User: How does a small helical protein grip a surface where acidic side chains lie among hydrophobic patches? It has to cover the greasy parts without stranding a charge. My target is a GreA/GreB family elongation factor from an unclassified Jatrophihabitans, and the binder has 71 residues.

Target: MTMIVPSLSPSAHAALAARLEDLQAQRTQTAIESIPPGGSGDAADHAGNVEALIRLGELDARIAALQVQLQAPITEAPAAQVAEIGSLVTLRFSDDDEDQQFLIGLVEQAAPGVEVITPTSPLGAVLLGAQPGDELTYRVASGASMTVTLLEIAG

Starting binder: SPRERAIRKYGEKYMRIVLAITDEDDLGDPARRRRVIRAFVRRQGIPSEELAEAIEEAMLRIWEEEKAAAQ

Modelled complex:
């Protein structure tokens, strides 16, 4: 059975493209910062820049993921049946009896009354493609597993 | 005091939310982490250094607890 390839709304595509350009700029700057003063370094200088090399690897992975997502066709989508960038989602955290709304998007979109989940955050990564009713498990930096229920997708 | 209990309660709650919704790269550096936390608190409607500090303390405590448990 051939799976239908997910599509992107025009606004989701534009947000992903802008994010890709930003990550590519960050990669360029990080690569510059990984070069020791005085030109090319020996192996010891490169070992001393391990943090920068790890960051370059992380940026490359994020860039590759966005490039794949941007291959999706652009359509004037009907109301999204799954959570995607640009979705306004209603969530219930397992240790909280209050529902909370978040915009899946870029950190720059956060404002009073508009909390944002970035697509690369622990929760954002499991939310993409999820449907109302799904119970999602994610792992935070501490290593703890946490659970959230996706209650509703608006828009 | 009731105020101190509320700060601790919301500090724990917001710590978990910030960990869930924020890129892990933005939480490792102390200065960047503090800016993320303060911006989050401001968006909740009442700027509070006391609450921002409680969030960071809760975050650092849970990281230390997980580090100890992994040994």
């Amino acid at each position: 059975m051939t799976m239908i390839v997910p599509s992107l709304s025009p606004s989701a595509h534009a947000a992903l493209a802008a994010r890709l350009e930003d990550l590519q700029a960050q990669r360029t700057q990080t690569a510059i910062e990984s070069i020791p003063p005085g030109g090319s370094g020996d192996a010891a200088d490169h070992a001393g820049n391990v943090e920068a090399l790890i960051r370059l690897g992380e940026l490359d992975a994020r860039i590759a993921a966005l490039q794949v997502q941007l291959q999706a066709p652009i359509t004037e989508a009907p109301a999204a049946q799954v959570a995607e960038i640009g979705s306004l989602v209603t969530l219930r955290f397992s240790d909280d009896d209050e529902d909370q709304q978040f915009l899946i998007g870029l950190v720059e979109q956060a404002a009073p009354g508009v909390e944002v989940i970035t697509p690369t955050s622990p929760l954002g990564a499991v939310l993409l493609g999820a449907q109302p009713g799904d119970e999602l498990t994610y792992r935070v930096a501490s290593g703890a597993s946490m659970t959230v229920t996706l209650l509703e997708i608006a828009g | 005091s009731p105020r101190e209990r509320a700060i601790r309660k919301y500090g724990e709650k917001y710590m978990r939310i910030v960990l869930a919704i924020t890129d892990e790269d933005d939480l490792g550096d102390p200065a960047r982490r503090r800016r993320v936390i303060r911006a989050f608190v401001r968006r909740q409607g009442i700027p509070s250094e006391e609450l921002a500090e409680a969030i960071e303390e809760a975050m650092l405590r849970i990281w230390e607890e997980e580090k100890a448990a992994a040994q």

Reply: Every structure and binding outcome here is computed, not measured. Each mutant is built on the running best and compared with it. Mutated residues are always the binder's, and the partners they touch are the target's.

User: Ala20, in helix 1, packs against Leu123 and Tyr138 and hydrogen-bonds through its backbone to Ser121 and Leu123. Phe40, in helix 3, rests on Glu115. How do Ala20 to Gln and Phe40 to Arg affect binding strength?

Reply: Predicted binding strength falls sharply, and no reliable bound arrangement emerges. Glutamine may be too large for alanine's snug site, though the two mutations cannot be separated.

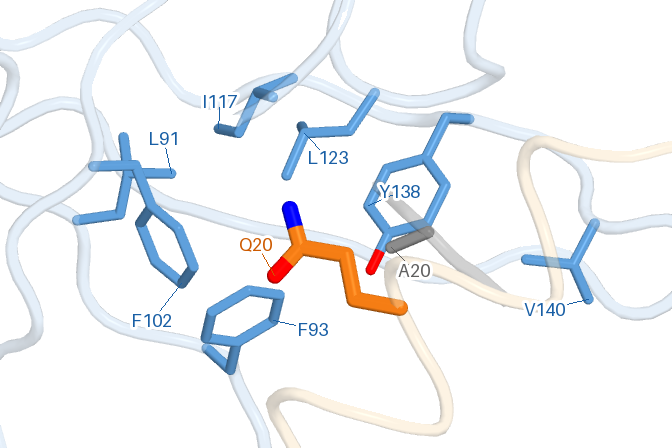
Ala20 to Gln, overlaid on the earlier pose near Leu123 and Tyr138, with the old side chain gray, the new one orange and target residues blue. Only one of the repeated predictions is pictured each time, with dashes for its possible hydrogen bonds; the text goes by what most predictions agree on, which may be fewer bonds.

User: What do Phe40 to Glu and Glu66 to Tyr do to the interaction? Glu66, in helix 4, lies against Ser142.

Reply: Nothing notable; the modelled interaction holds, and neither is kept. Tyr66 still touches Ser142. Glu40 puts a like charge beside Glu115, and the binder's Arg43 loses some packing, but new contacts elsewhere may compensate.

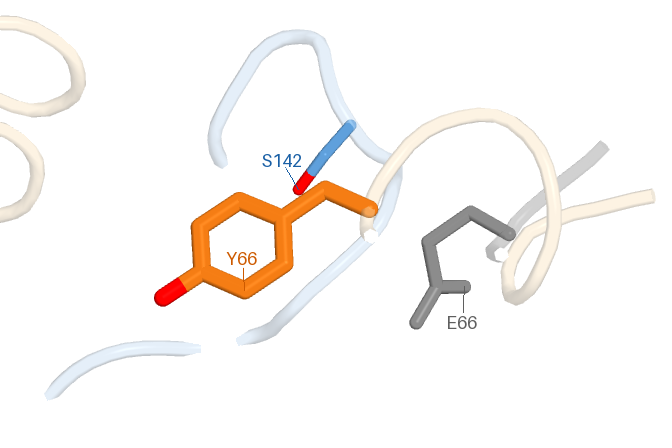
Glu66 to Tyr beside the target's Ser142.

User: Leu19, in helix 1, packs on Val140. Arg43, in helix 3, covers Ala110, Ala111 and Pro112 and forms a salt bridge with Glu115. Is Leu19 to Gln with Arg43 to Gln an upgrade?

Reply: No, a large predicted downgrade. Gln19 still meets Val140, and Gln43 hydrogen-bonds to the Gly113 backbone, but the salt bridge and the packing on Ala110 through Pro112 vanish. A shorter, neutral side chain probably cannot do both of arginine's jobs.

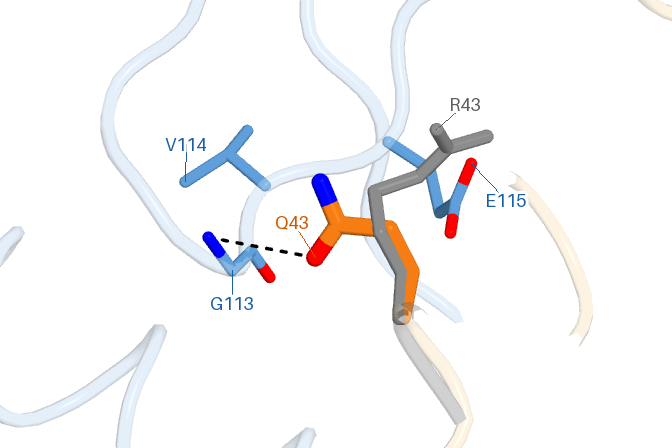
Arg43 to Gln near the target's Gly113, Val114 and Glu115.

User: Arg42, in helix 3, and Ser48, in the following loop, have no lasting target contact. What is the impact of Arg42 to Glu and Ser48 to Asp?

Reply: Predicted binding strength increases, and this becomes the running best. Neither new residue makes a steady contact, but the binder's Arg43 gains a backbone hydrogen bond with Gly113, and its Leu51 packs on the target's Val50 and Ile54. The effect seems indirect, perhaps a shift in how the binder sits.

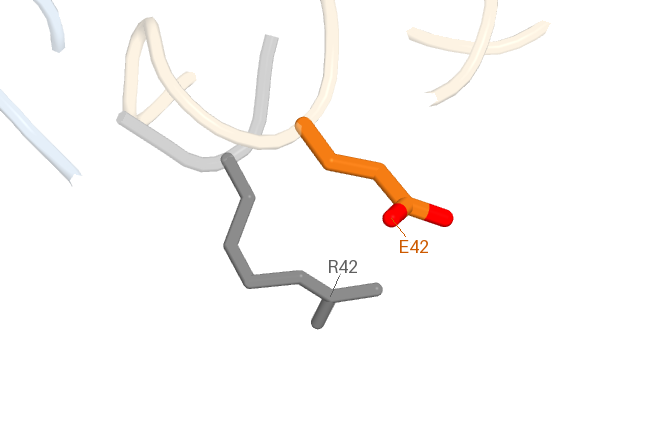
Arg42 to Glu, with no target residue near enough to be drawn.

User: Ile21, in helix 1, packs against Phe102, Val116 and Ile117. What happens to the interaction with Ile21 to Leu and, at the Glu115 salt bridge, Arg43 to Thr?

Reply: It loosens greatly in the prediction, leaving no trustworthy pose. Threonine lacks arginine's reach and charge, a plausible cause, though leucine's different branching could also matter.

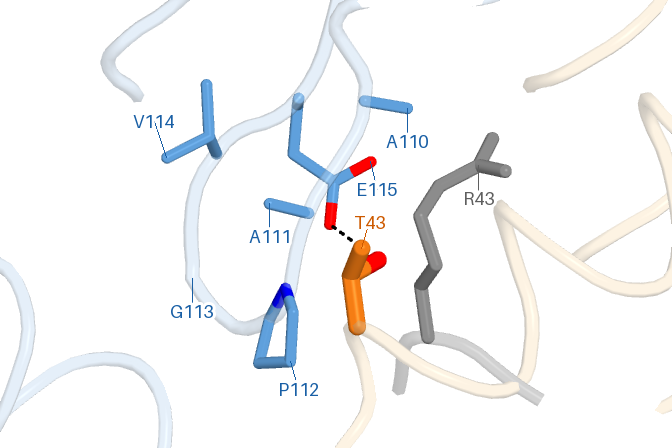
Arg43 to Thr beside the target's Ala110 through Glu115.

User: Ala6, in helix 1, touches Val50, and Ala20 still sits against Leu123 and Tyr138. Is Ala6 to Trp with Ala20 to Phe an upgrade?

Reply: No, a severe predicted downgrade, without a credible bound structure. Both put large rings where a methyl group meets the target, so crowding at either site is likely.

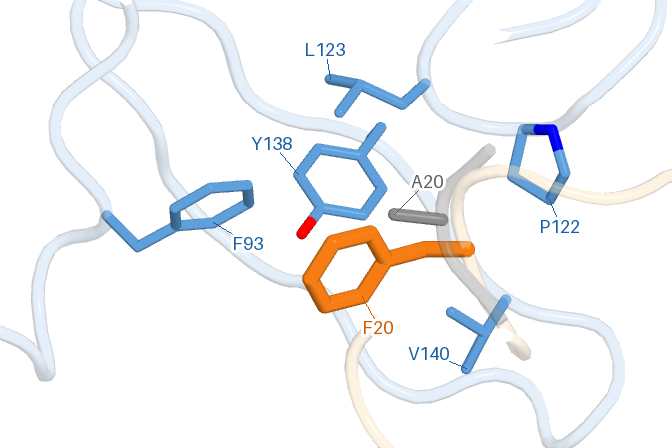
Ala20 to Phe among the target's Phe93, Leu123 and Tyr138.

User: Lys13, in helix 1, now forms salt bridges with Glu58 and Glu98, though near Arg55. Gln44, in helix 3, hydrogen-bonds to Glu115 and, backbone to backbone, to Glu58. How do Lys13 to Tyr and Gln44 to Ile change binding strength?

Reply: Computed binding strength drops steeply. Tyr13 hydrogen-bonds to Asp96 and Gln100, while Ile44 merely packs on Glu58, and the binder's Arg43 loses its bond to Gly113. Neutral contacts may be poor replacements for salt bridges on this acidic patch.

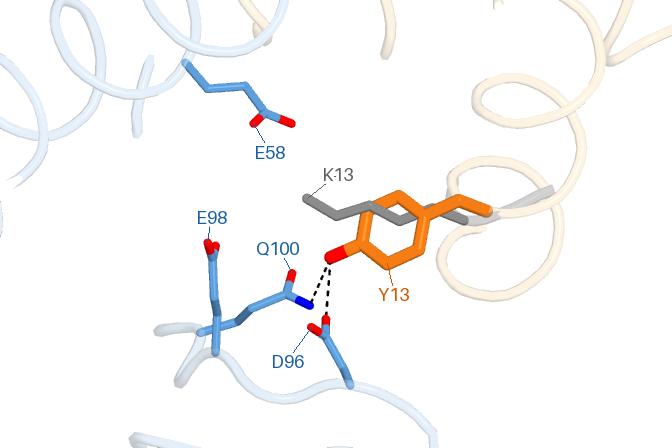
Lys13 to Tyr near the target's Glu58, Asp96, Glu98 and Gln100.

User: Thr22, in a loop, only grazes Ser121 and Pro122. What does Thr22 to Val do alongside Gln44 to Val, at the Glu58 and Glu115 contacts?

Reply: Little; the predicted interaction holds, and the running best stays. Val22 remains peripheral, and Val44 packs on Glu58 without glutamine's hydrogen bonds. Those bonds appear dispensable here, which points some suspicion at Tyr13 in the previous mutant.

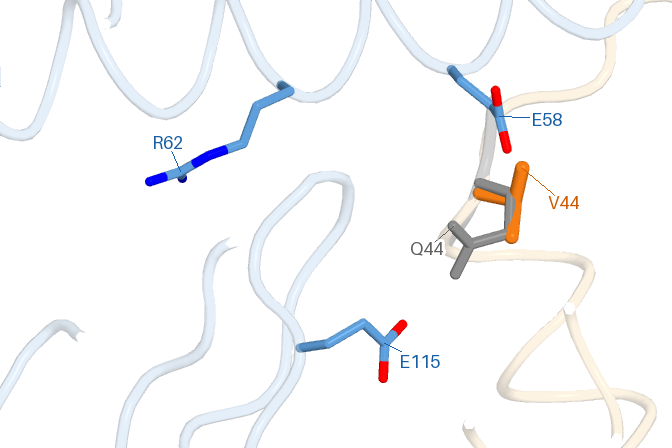
Gln44 to Val near the target's Glu58, Arg62 and Glu115.

User: Tyr10, in helix 1, packs on Glu51 and Ile54, and Phe40 on Glu115. Is Tyr10 to Phe with Phe40 to Glu an upgrade?

Reply: No, a predicted downgrade. Phe10 adds packing on Arg55 and Glu58, but Glu40 again faces Glu115, and the binder's Arg43 again leaves Ala110 through Pro112. Since Glu40 is tolerated in the earlier pairing, either the missing hydroxyl or the changed background may matter.

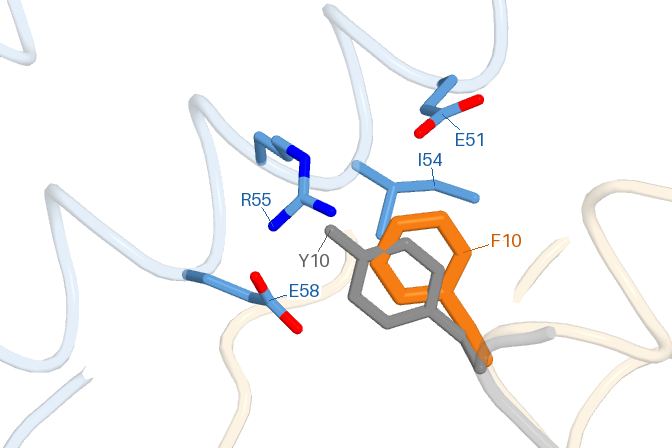
Tyr10 to Phe against the target's Glu51, Ile54, Arg55 and Glu58.

User: Gly28, in helix 2, and Glu56, in helix 4, make no persistent target contact. How does binding strength respond to Gly28 to Leu and Glu56 to Ala?

Reply: It is predicted to increase, and both join the running best. Leu28 just brushes Ala141 and Ala56 stays clear, so contacts explain little. Leucine and alanine both favor helices, which might steady the binder.

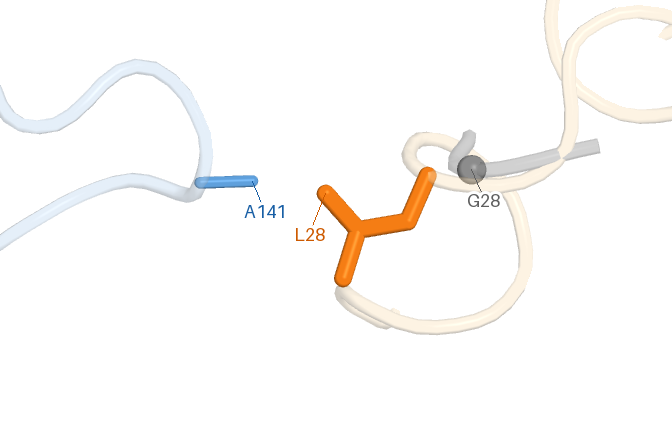
Gly28 to Leu near the target's Ala141.

User: Arg43 and Gln44 both engage Glu115. What do Arg43 to Glu and Gln44 to His do to the interaction?

Reply: They loosen it drastically in the model. His44 keeps a hydrogen bond to Glu115, but Glu43 hardly touches its neighbors. Turning a salt bridge into a pair of like charges is the likeliest cost.

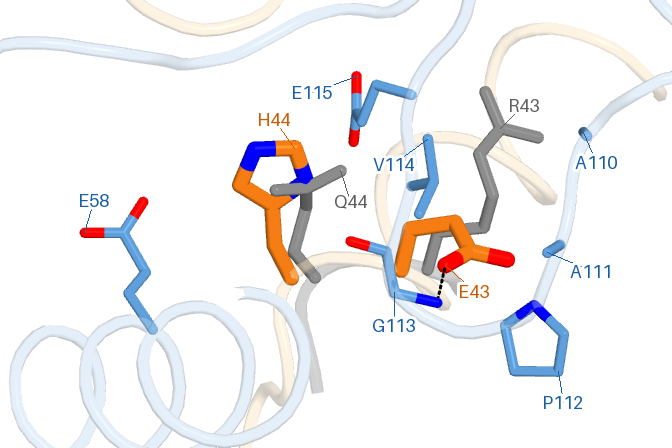
Arg43 to Glu and Gln44 to His near the target's Glu58, Pro112 and Glu115.

User: In helix 4, Glu66 hydrogen-bonds to Ser142, and Lys67 skims Ala141 and Ser142. Is Glu66 to Val with Lys67 to Glu an upgrade?

Reply: No, more of a predicted sidegrade, and it is not kept. Val66 packs on Ala141 and Ser142, while Glu67 has no steady partner. This edge seems permissive, as with Tyr66.

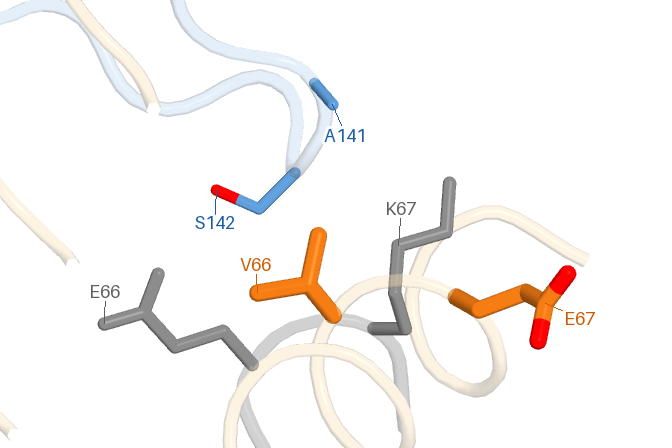
Glu66 to Val and Lys67 to Glu beside the target's Ala141 and Ser142.

User: Tyr14, in helix 1, packs on and hydrogen-bonds to Glu58. What is the impact of Tyr14 to Met with Phe40 to Lys, next to Glu115?

Reply: Predicted binding strength decreases. Lys40 gains a salt bridge with Glu115, but Met14 scarcely reaches Glu58, and the binder's Lys9 and Tyr10 lose the target's Glu51. A weaker hold on that target helix may outweigh the new charge pair.

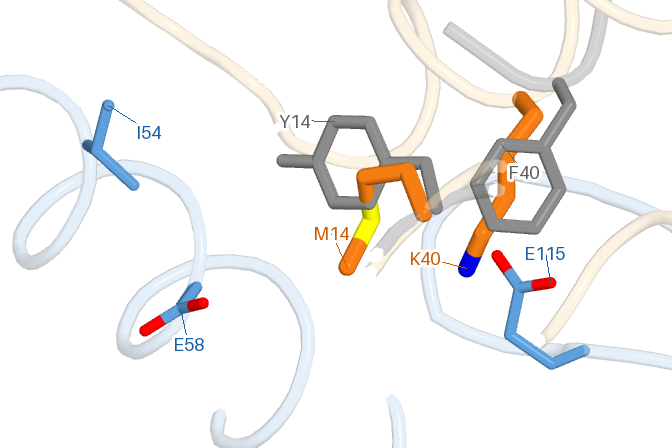
Tyr14 to Met and Phe40 to Lys with the target's Ile54, Glu58 and Glu115.

User: Leu19 rests on Val140, and Glu24, in helix 2, on Ala141. What do Leu19 to Tyr and Glu24 to Asp do to the interaction?

Reply: They loosen the computed interaction. Both contacts persist and Tyr19 also reaches Ser142, but the binder's Glu66 loses its hydrogen bond there. Other mutants tolerate losing that bond, so the cause is unclear.

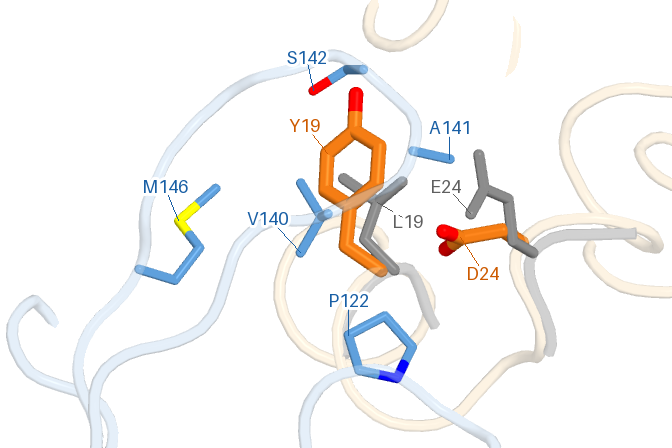
Leu19 to Tyr and Glu24 to Asp near the target's Val140, Ala141 and Ser142.

User: Leu28 lightly touches Ala141, and Gln44 bonds to Glu58 and Glu115. Is Leu28 to Ile with Gln44 to Tyr an upgrade?

Reply: No, a major predicted downgrade. Ile28 loses that touch, Tyr44 packs on both glutamates without hydrogen bonds, and the binder's Arg43 loses its bond to Gly113. Because valine is tolerated at 44, bulk is a likelier problem than lost polarity, though Ile28 may contribute.

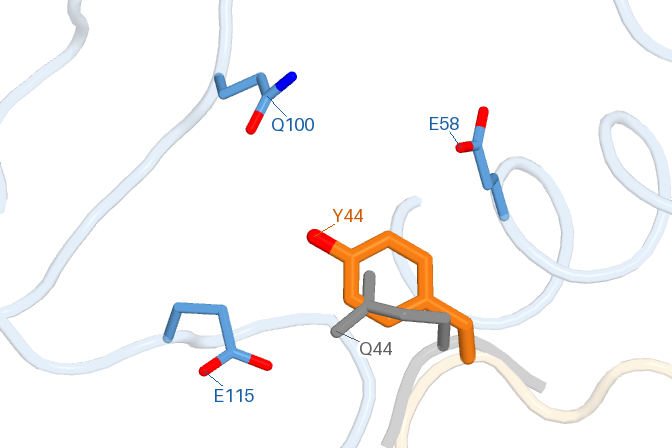
Gln44 to Tyr among the target's Glu58, Gln100 and Glu115.

User: With Ala20 against Leu123 and Tyr138, and Arg43 paired with Glu115, how do Ala20 to Met and Arg43 to Tyr affect binding strength?

Reply: Predicted binding strength decreases greatly. Tyr43 keeps the packing on Ala110 through Pro112 but has no salt bridge. Met20 reaches Phe93 and loses the Ser121 bond, while the binder's Arg16 leaves Phe93 and Met146. Lost charge and crowding could both contribute.

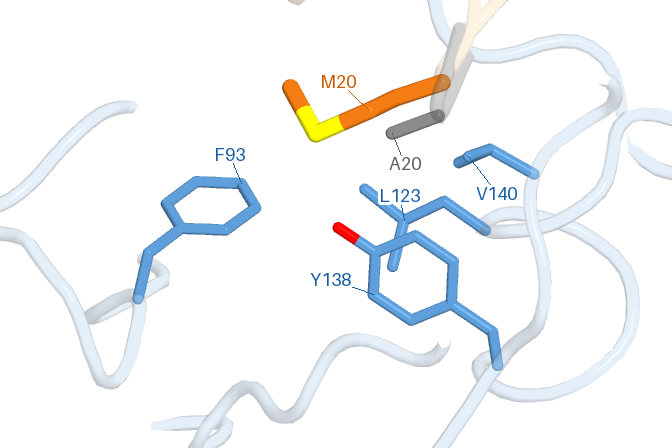
Ala20 to Met among the target's Phe93, Leu123, Tyr138 and Val140.

User: Ile17, in helix 1, packs on Phe93 and Phe102. What does Ile17 to Val do together with Ala20 to Met, in the Leu123 site?

Reply: The modelled interaction loosens sharply. Met20 keeps alanine's contacts and adds Phe93, but Val17 and the binder's Arg16 both lose that ring. Methionine may be displacing its neighbors, although valine's smaller size could also hurt.

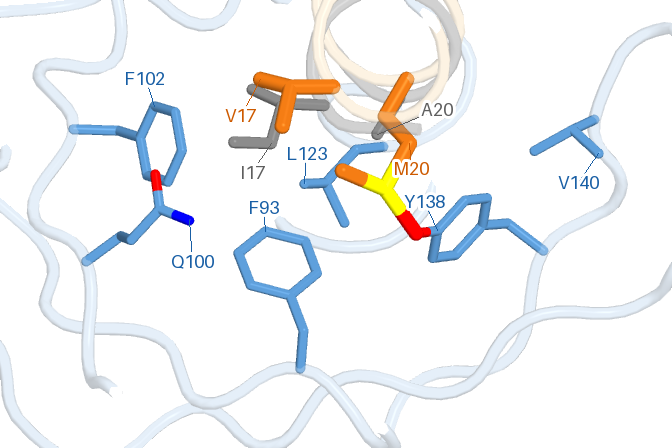
Ile17 to Val and Ala20 to Met near the target's Phe93, Phe102 and Leu123.

User: Ile21 sits on Phe102, Val116 and Ile117, and Asp23, in a loop, hydrogen-bonds to Thr118, Thr120 and Ser121. Is Ile21 to Arg with Asp23 to Thr an upgrade?

Reply: No, a predicted downgrade. Thr23 preserves those bonds, and Arg21 gains backbone hydrogen bonds and a salt bridge with Glu115, but loses Val116. The binder's Lys13 and Arg16 lose their bridges to Glu98 and Asp95, suggesting that local gains come at the expense of helix 1's fit.

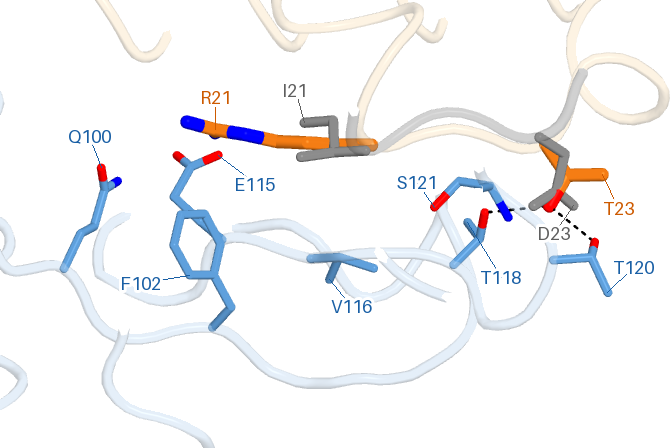
Ile21 to Arg and Asp23 to Thr near the target's Phe102, Glu115, Thr118 and Thr120.

User: Which design is best overall, and what does this target want?

Reply: The best carries Gly28 to Leu, Arg42 to Glu, Ser48 to Asp and Glu56 to Ala. It is predicted to bind far better than the start, with a confidently modelled interface.

Final binder: SPRERAIRKYGEKYMRIVLAITDEDDLLDPARRRRVIRAFVERQGIPDEELAEAIAEAMLRIWEEEKAAAQ

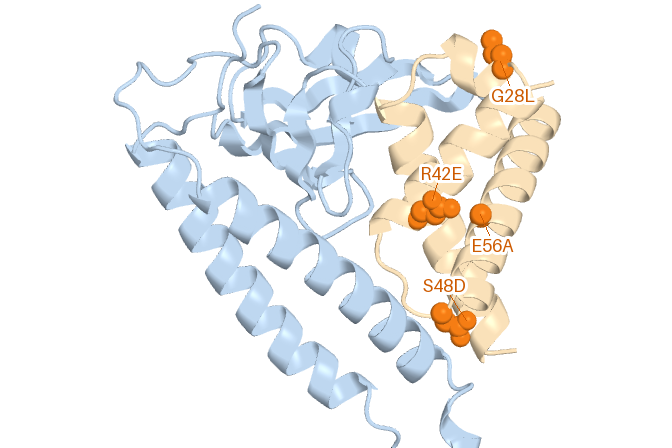
The final complex, with the target pale blue, the binder pale orange and side chains that differ from the start as orange spheres.

The predictions favor keeping the central contacts and adjusting the periphery, though paired mutations leave individual contributions uncertain. In the binder's helix 1, they favor tiny Ala20 against Leu123 and Tyr138, hydrophobic Ile17 and Ile21 on Phe102, and Leu19 on Val140. Lys13 and Arg16 supply positive charges for the target's Glu58, Glu98 and Asp95, while Tyr10 and Tyr14 cover its helix from Glu51 to Glu58. Just past helix 1, Asp23 offers a short polar side chain to Thr118 and Thr120.

In helix 3, they favor the long, positive Arg43, which both covers Ala110 through Pro112 and pairs with Glu115, and glutamine or compact valine at 44. Position 66 is forgiving. They argue against enlarging Ala20, replacing Arg43, putting bulk at 44, or gaining one salt bridge at the cost of existing contacts.